# Minibinder mutations against an MTTase N-terminal domain

The target is the MTTase N-terminal domain of tRNA-2-methylthio-N(6)-dimethylallyladenosine synthase from Chloroflexus aurantiacus.

Target sequence: RRYYVWTVGCQMNISDSERLEAALQGVGYSPATRPEDASFIVLNSCSVRASAEERILGKLGELVRVKRQHPDTRIVLWGCMVGPNNRSIFADQLPMVDHFVSPSAVDEVVALAPNPIY

Starting minibinder: GRRTAMERQFLRFVARRIRRRAPEGHMGIAFLMIDMFMHYEPEELAEALSREELEDLYRIAREYAEEFLRDLSPEDQRRLLEFVEEVRRVAQ

All structures and effects described here are computed rather than measured, with each predicted complex judged at its binding interface.

## The surface around target Leu57 and Gly61

What does Leu32Lys, in the binder's second helix, do to the starting design?

Result: The mutation is predicted to destabilize the complex greatly. Binder Leu32 rests against target Leu57, whereas the lysine candidate has no reliable placement on the target. A charged group is probably costly to bury beside that nonpolar side chain. The starting design remains the baseline, the best design so far and the one on which the next candidate is built.

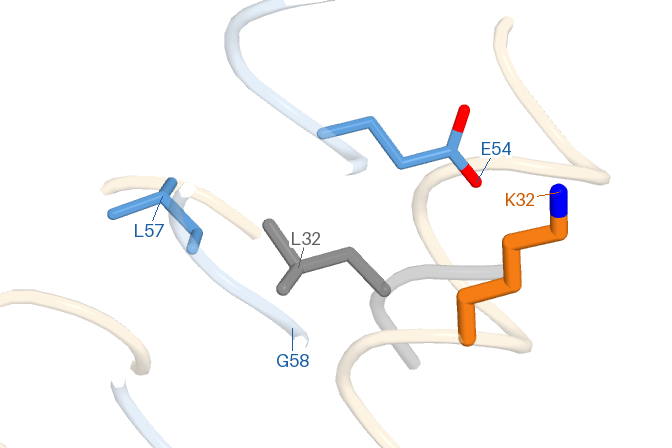
Leu32Lys near target Glu54, Leu57 and Gly58, with the old side chain in gray, the new one in orange and target residues in blue. Only one of the repeated predictions is pictured each time, with dashes for its possible hydrogen bonds; the text follows the consensus of the predictions, so the two can differ.

What happens when Phe10Tyr adds a hydroxyl to a ring in the binder's first helix?

Result: A large stabilization of the complex is predicted, and this candidate becomes the baseline. Like phenylalanine, Tyr10 lies against target Leu57, Leu60, Gly61, Val64 and Met96. It gives up target Leu94 but adds hydrogen bonds to the backbone of Leu57 and Gly61, which likely anchor the ring in this largely nonpolar patch. Among the changes nearby, binder Glu7 gains a salt bridge to target Arg65.

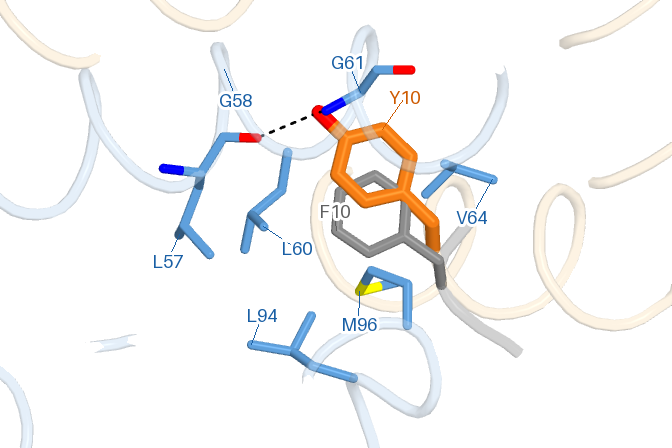
Phe10Tyr among target Leu57, Leu60, Gly61, Val64, Leu94 and Met96.

How does Met6Val, a shorter, branched side chain early in the first helix, compare?

Result: Predicted stability is about the same, so the baseline keeps methionine. Binder Met6 touches target Val64, Pro95 and Met96, while valine retains Pro95 and Met96. The longer reach to Val64 appears to add little.

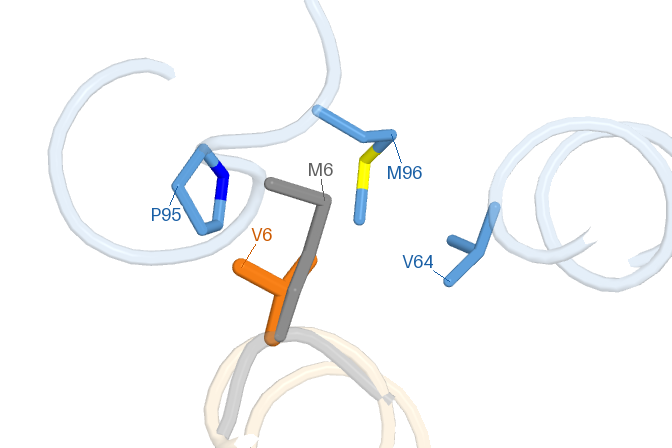
Met6Val beside target Val64, Pro95 and Met96.

What follows from making two binder side chains more polar with Tyr10Asp and Leu32Asn?

Result: Together they are predicted to destabilize the complex severely, and neither is kept. In the baseline, both positions contact target Leu57, and Tyr10 also covers the patch around Gly61. No dependable bound arrangement emerges for the candidate, plausibly because small polar groups cannot replace that nonpolar surface.

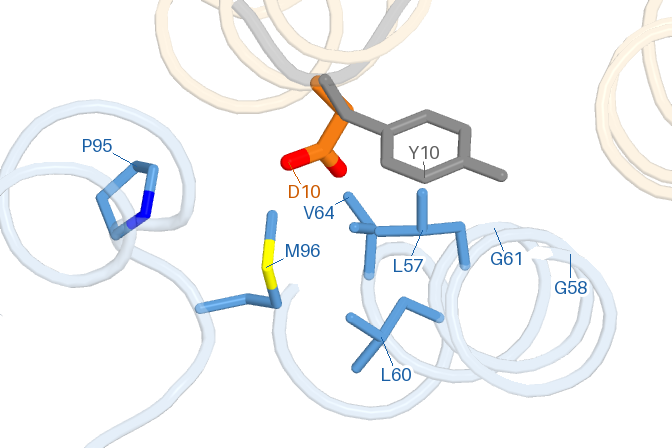
Tyr10Asp, with the candidate laid onto the earlier design's pose, near target Leu57, Leu60, Gly61 and Val64.

And if the same positions receive Tyr10Phe and Leu32His?

Result: The prediction is a far less stable complex, and the baseline stands. How this candidate would sit on the target is uncertain. Phenylalanine lacks the hydroxyl that bonds to the target backbone, and histidine is a more polar partner for target Leu57. Undoing the earlier tyrosine gain is costly in itself, so histidine's share is unclear.

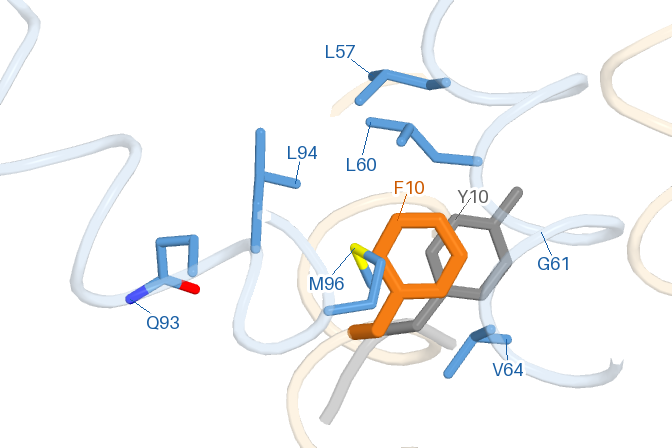
Tyr10Phe with target Leu57, Leu60, Gly61, Val64 and Met96.

## The target stretch from Phe90 to Pro95

What is the effect of Gln9Leu, which swaps an amide for a hydrocarbon in the first helix?

Result: It is predicted to destabilize the complex, so glutamine stays. Binder Gln9 hydrogen-bonds to the backbone of target Asp92 and touches Gln93 and Pro95. Leucine keeps only the Pro95 contact, suggesting that this spot rewards a side chain able to bond to exposed backbone.

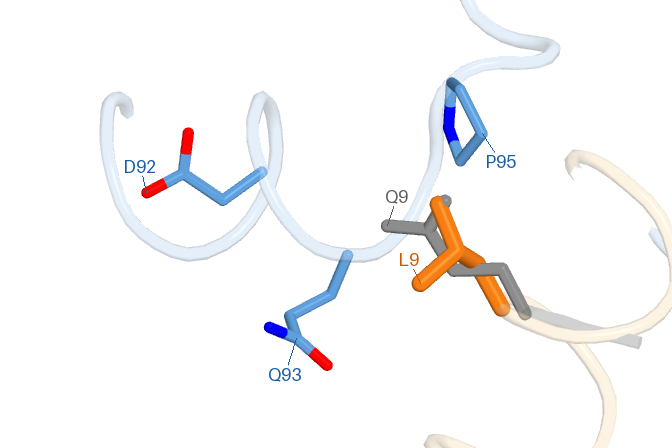
Gln9Leu next to target Asp92, Gln93 and Pro95.

One helical turn along, how does Phe13Leu fare?

Result: The complex loses predicted stability, and the mutation is dropped. The ring of binder Phe13 spans target Leu57, Phe90, Gln93 and Leu94, but leucine reaches only Leu57. Although still hydrophobic, it seems too small to bridge these two parts of the target.

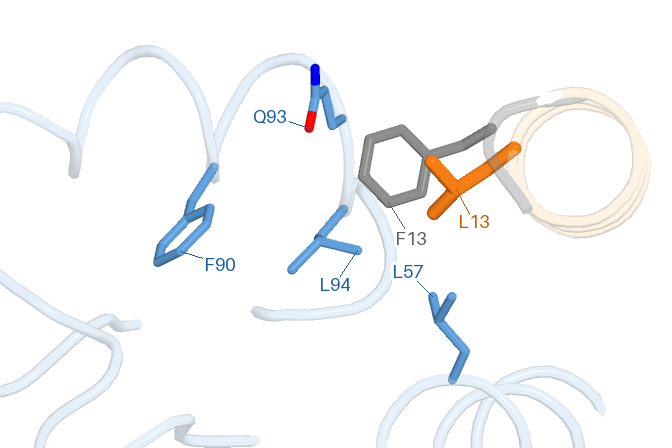
Phe13Leu among target Leu57, Phe90, Gln93 and Leu94.

## The acidic patch at target Glu53 and Glu54

What do Arg17Ile and Arg21Tyr do farther along the first helix?

Result: This pair is predicted to destabilize the complex strongly and is set aside. Binder Arg17 forms salt bridges with target Glu53 and Glu54 and leans on Leu57, while binder Arg21 pairs with Glu54. The candidate cannot be positioned with confidence. Removing both positive charges opposite an acidic patch may contribute, as may the shapes of the replacements.

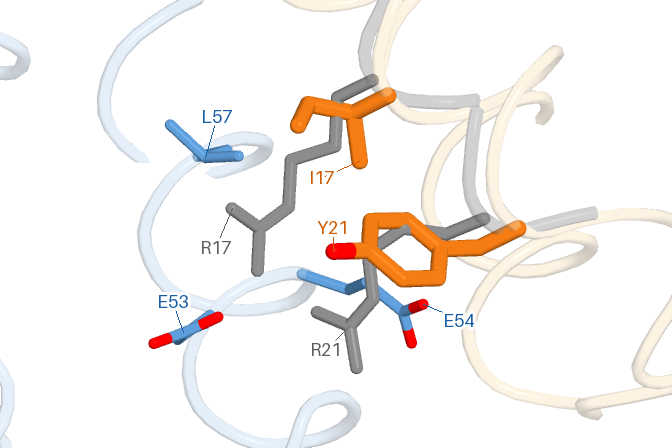
Arg17Ile and Arg21Tyr near target Glu53, Glu54 and Leu57.

How about Arg17Tyr and Arg21Val at those same positions?

Result: These are also predicted to destabilize the complex, though less severely, and the baseline is unchanged. Binder Tyr17 lies against target Glu54 and Leu57, but Val21 makes no lasting contact, and the salt bridges from both positions disappear. Since this candidate removes the same charges as the previous one, side-chain fit probably matters too.

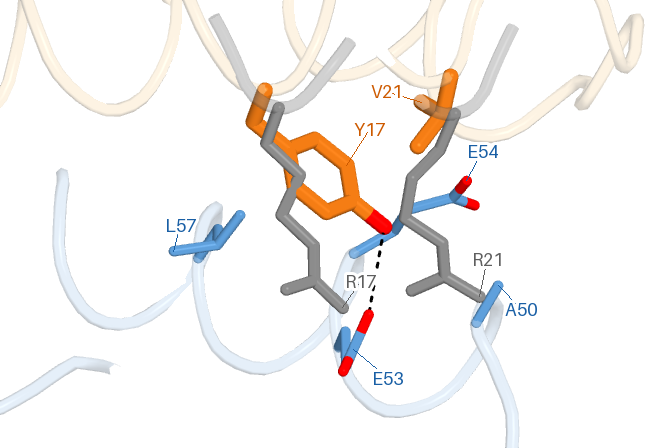
Arg17Tyr and Arg21Val with target Ala50, Glu53, Glu54 and Leu57.

## Along the target helix from Glu53 to Arg68

What comes of Tyr40Phe, which removes a hydroxyl in the loop after the binder's second helix?

Result: The mutation is predicted to stabilize the complex and joins the baseline. Binder Phe40 keeps the tyrosine's contacts with target Gly61 and Arg65 but loses its hydrogen bond to the Gly61 backbone. Binder Tyr10 also loses touch with target Val64. These contacts do not explain the gain.

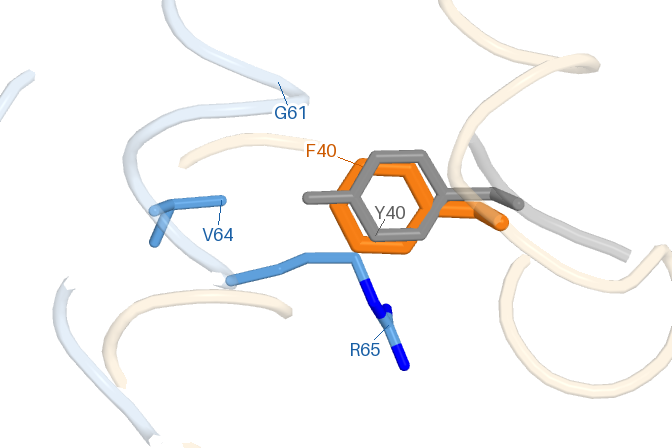
Tyr40Phe beside target Gly61, Val64 and Arg65.

How does the complex respond to Arg3Glu, a charge reversal near the binder's N terminus?

Result: Its predicted stability is essentially unchanged, and Arg3 is retained. Either side chain touches target Arg68. Glutamate might seem the natural partner, but no salt bridge appears, perhaps because a loop near the chain end holds it only loosely.

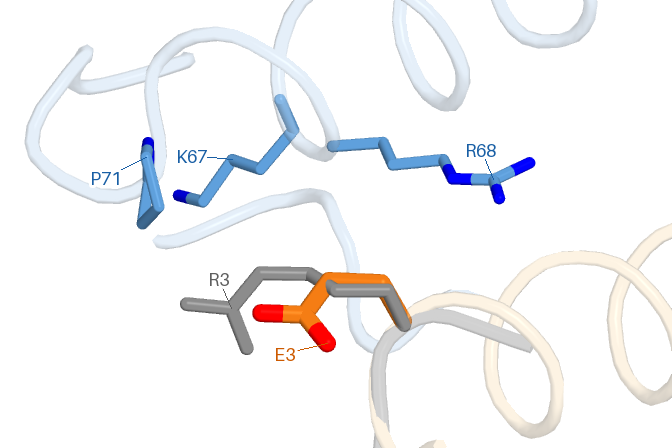
Arg3Glu near target Lys67, Arg68 and Pro71.

With binder Phe40 in place, what does Tyr10Phe do alone?

Result: It is predicted to destabilize the complex sharply, so tyrosine stays. Phenylalanine still nestles against target Leu57, Leu60, Gly61, Leu94 and Met96, but the backbone hydrogen bonds to Leu57 and Gly61 vanish. Binder Phe40 also loses its contact with target Arg65. Single mutations in both directions now point to the value of this hydroxyl.

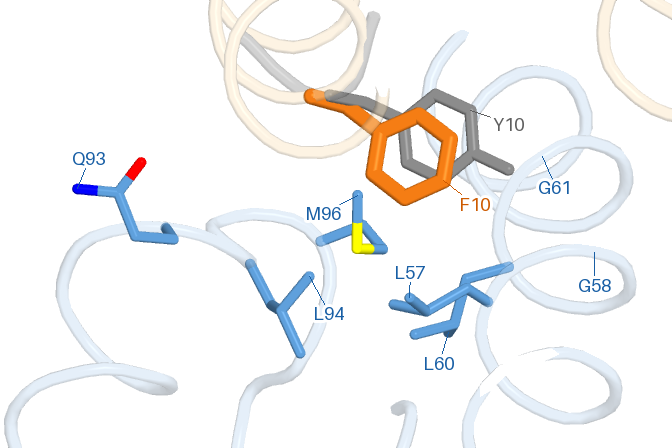
Tyr10Phe among target Leu57, Leu60, Gly61, Leu94 and Met96.

What happens when Arg2Pro, in the binder's opening loop, accompanies Arg17Tyr?

Result: The combination is predicted to stabilize the complex, and both mutations enter the baseline. Binder position 2 has no persistent target contact before or after. Tyr17 replaces arginine's salt bridges with hydrogen bonds to target Glu53 and Glu54 and still touches Leu57, while binder Arg21 gains a salt bridge to Glu53.

Tyrosine may suit this spot when Arg21 remains to supply the charge. However, the earlier Tyr17 candidate also differs at binder positions 2 and 40, so no single change can take the credit.

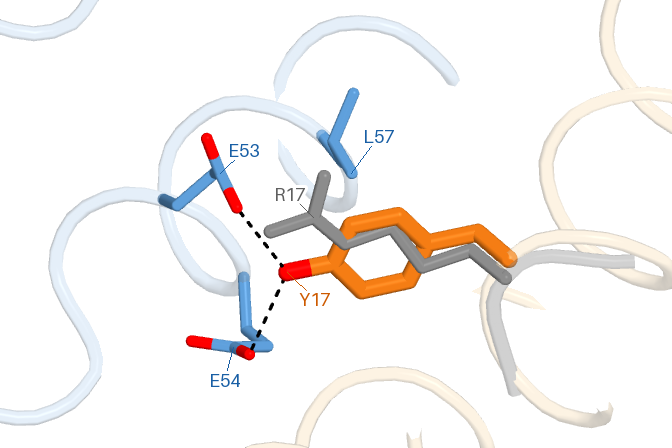
Arg17Tyr beside target Glu53, Glu54 and Leu57.

## Outside the contact surface

Does Glu86Gly, in the binder's fifth helix, make a difference?

Result: The complex is predicted to be about as stable as before, and the mutation is not adopted. Neither residue makes sustained contact with the target. Glycine often weakens helices, a cost that an assessment of the interface could miss.

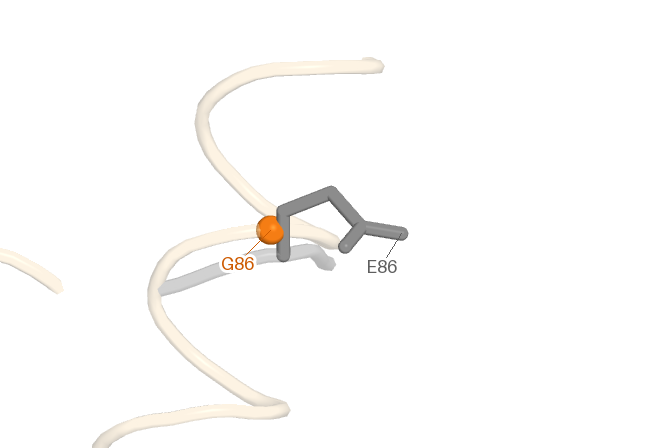
Glu86Gly, with no target residue close enough to be drawn.

What about Thr4Gln, a longer polar side chain in the opening loop?

Result: The predicted effect is neutral, and the baseline keeps Thr4. Threonine has no regular partner on the target, and glutamine finds none despite its extra reach.

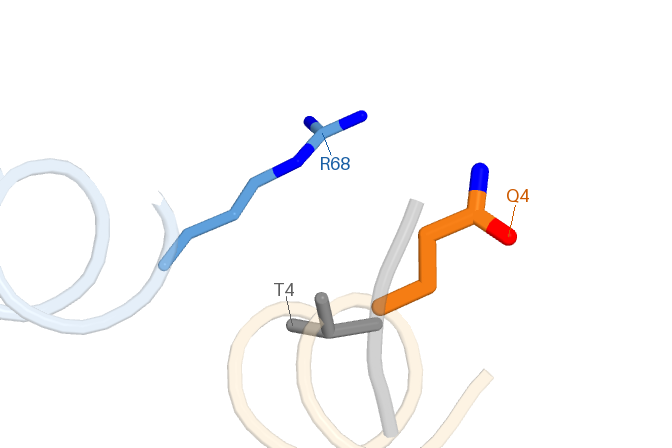
Thr4Gln shown with target Arg68.

## In and around the binder's two contact helices

How do Tyr10Leu and Phe40Asp, which replace two aromatic rings, affect the design?

Result: A large destabilization of the complex is predicted, and both are discarded. The baseline's rings both lie against target Gly61, with Tyr10 bonding to the backbone and Phe40 reaching target Arg65. The candidate yields no trustworthy bound structure. Lost hydrogen bonds and lost ring packing are both plausible causes, and their effects cannot be separated here.

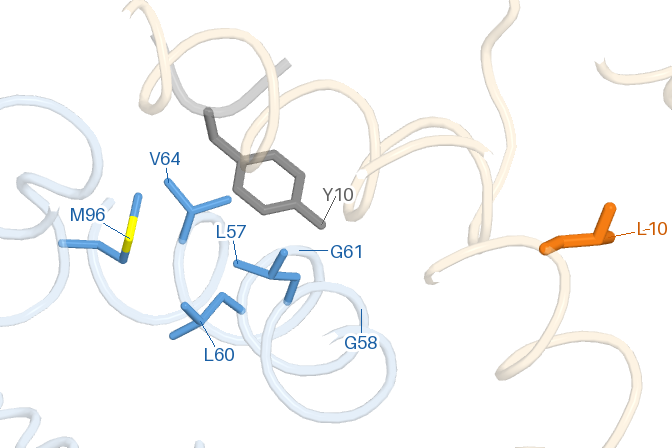
Tyr10Leu, with the candidate overlaid on the earlier design's pose, near target Leu57, Leu60, Gly61 and Met96.

What if Leu32Val and Glu44Asp each shorten a side chain by one carbon, in the second and third helices?

Result: The pair is predicted to destabilize the complex greatly, so the baseline holds. Binder Val32 keeps leucine's contact with target Glu54 but misses Leu57, and Asp44 loses the salt bridge to target Arg65. Elsewhere, binder Tyr17 loses its hydrogen bond to Glu54, and binder Arg3 comes near the like charges of target Arg65 and Arg68. Reach seems to matter even when chemistry is conserved, though either mutation could dominate.

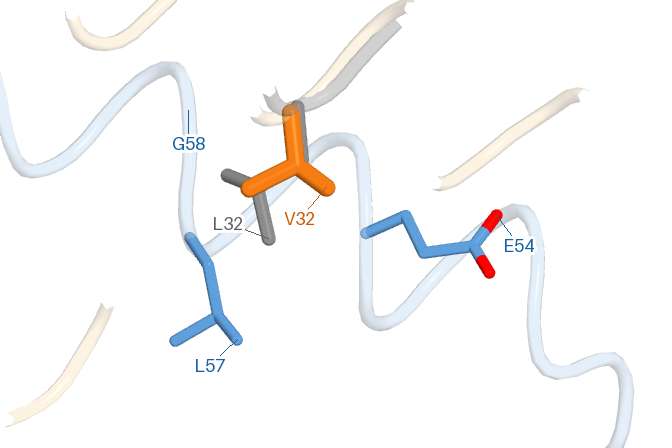
Leu32Val near target Glu54, Leu57 and Gly58.

What does Phe31Glu do by placing a charge in the second helix?

Result: Predicted stability hardly moves, and Phe31 stays. Neither side chain consistently engages the target, which likely explains why this position accepts a charge while its neighbor, binder position 32, fares so poorly with lysine.

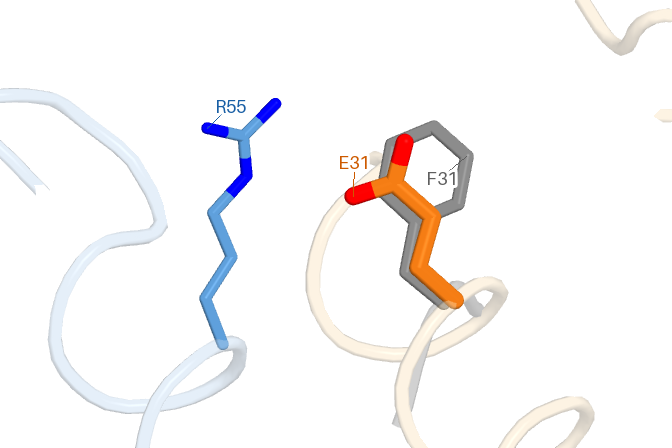
Phe31Glu shown with target Arg55.

## The interface as a whole

The best design in the series carries Arg2Pro, Phe10Tyr, Arg17Tyr and Tyr40Phe, and is predicted to form a far more stable complex than the starting design.

Its sequence: GPRTAMERQYLRFVARYIRRRAPEGHMGIAFLMIDMFMHFEPEELAEALSREELEDLYRIAREYAEEFLRDLSPEDQRRLLEFVEEVRRVAQ

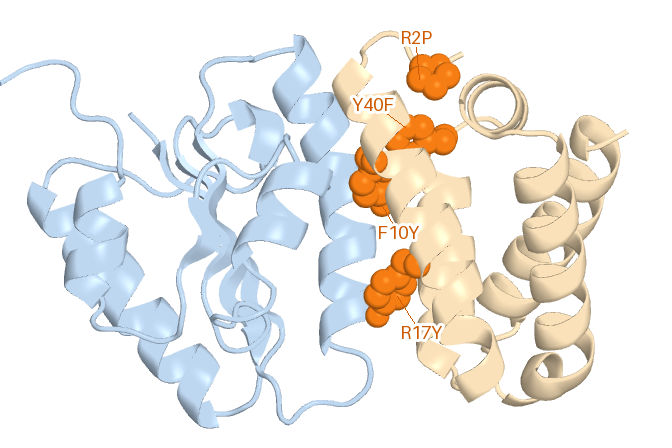
The whole final complex, with the target in pale blue, the binder in pale orange and side chains that differ from the start as orange spheres.

The predictions favor a binder that surrounds target Leu57 and its nonpolar neighbors with large side chains while also bonding to the target backbone. The clearest preference is tyrosine at binder position 10, which does both. Phenylalanine at 13 reaches across to target Phe90 and Leu94, and glutamine at 9 bonds to the backbone of target Asp92. Leucine looks safest at 32: every candidate replacing it does far worse, although only lysine is tested alone. At 40, phenylalanine is preferred to tyrosine, so an extra hydrogen bond is not automatically a gain.

Around that core, the predictions favor complementary polar groups. Binder Tyr17 and Arg21 face target Glu53 and Glu54, and binder Glu44 reaches target Arg65, though the evidence for these comes from paired mutations. The substitutions tried at binder positions 3, 4, 6, 31 and 86 make little difference. The changes to avoid are shrinking the core side chains or giving them a charge, removing the Tyr10 hydroxyl, and leaving the target's acidic patch without a positive partner.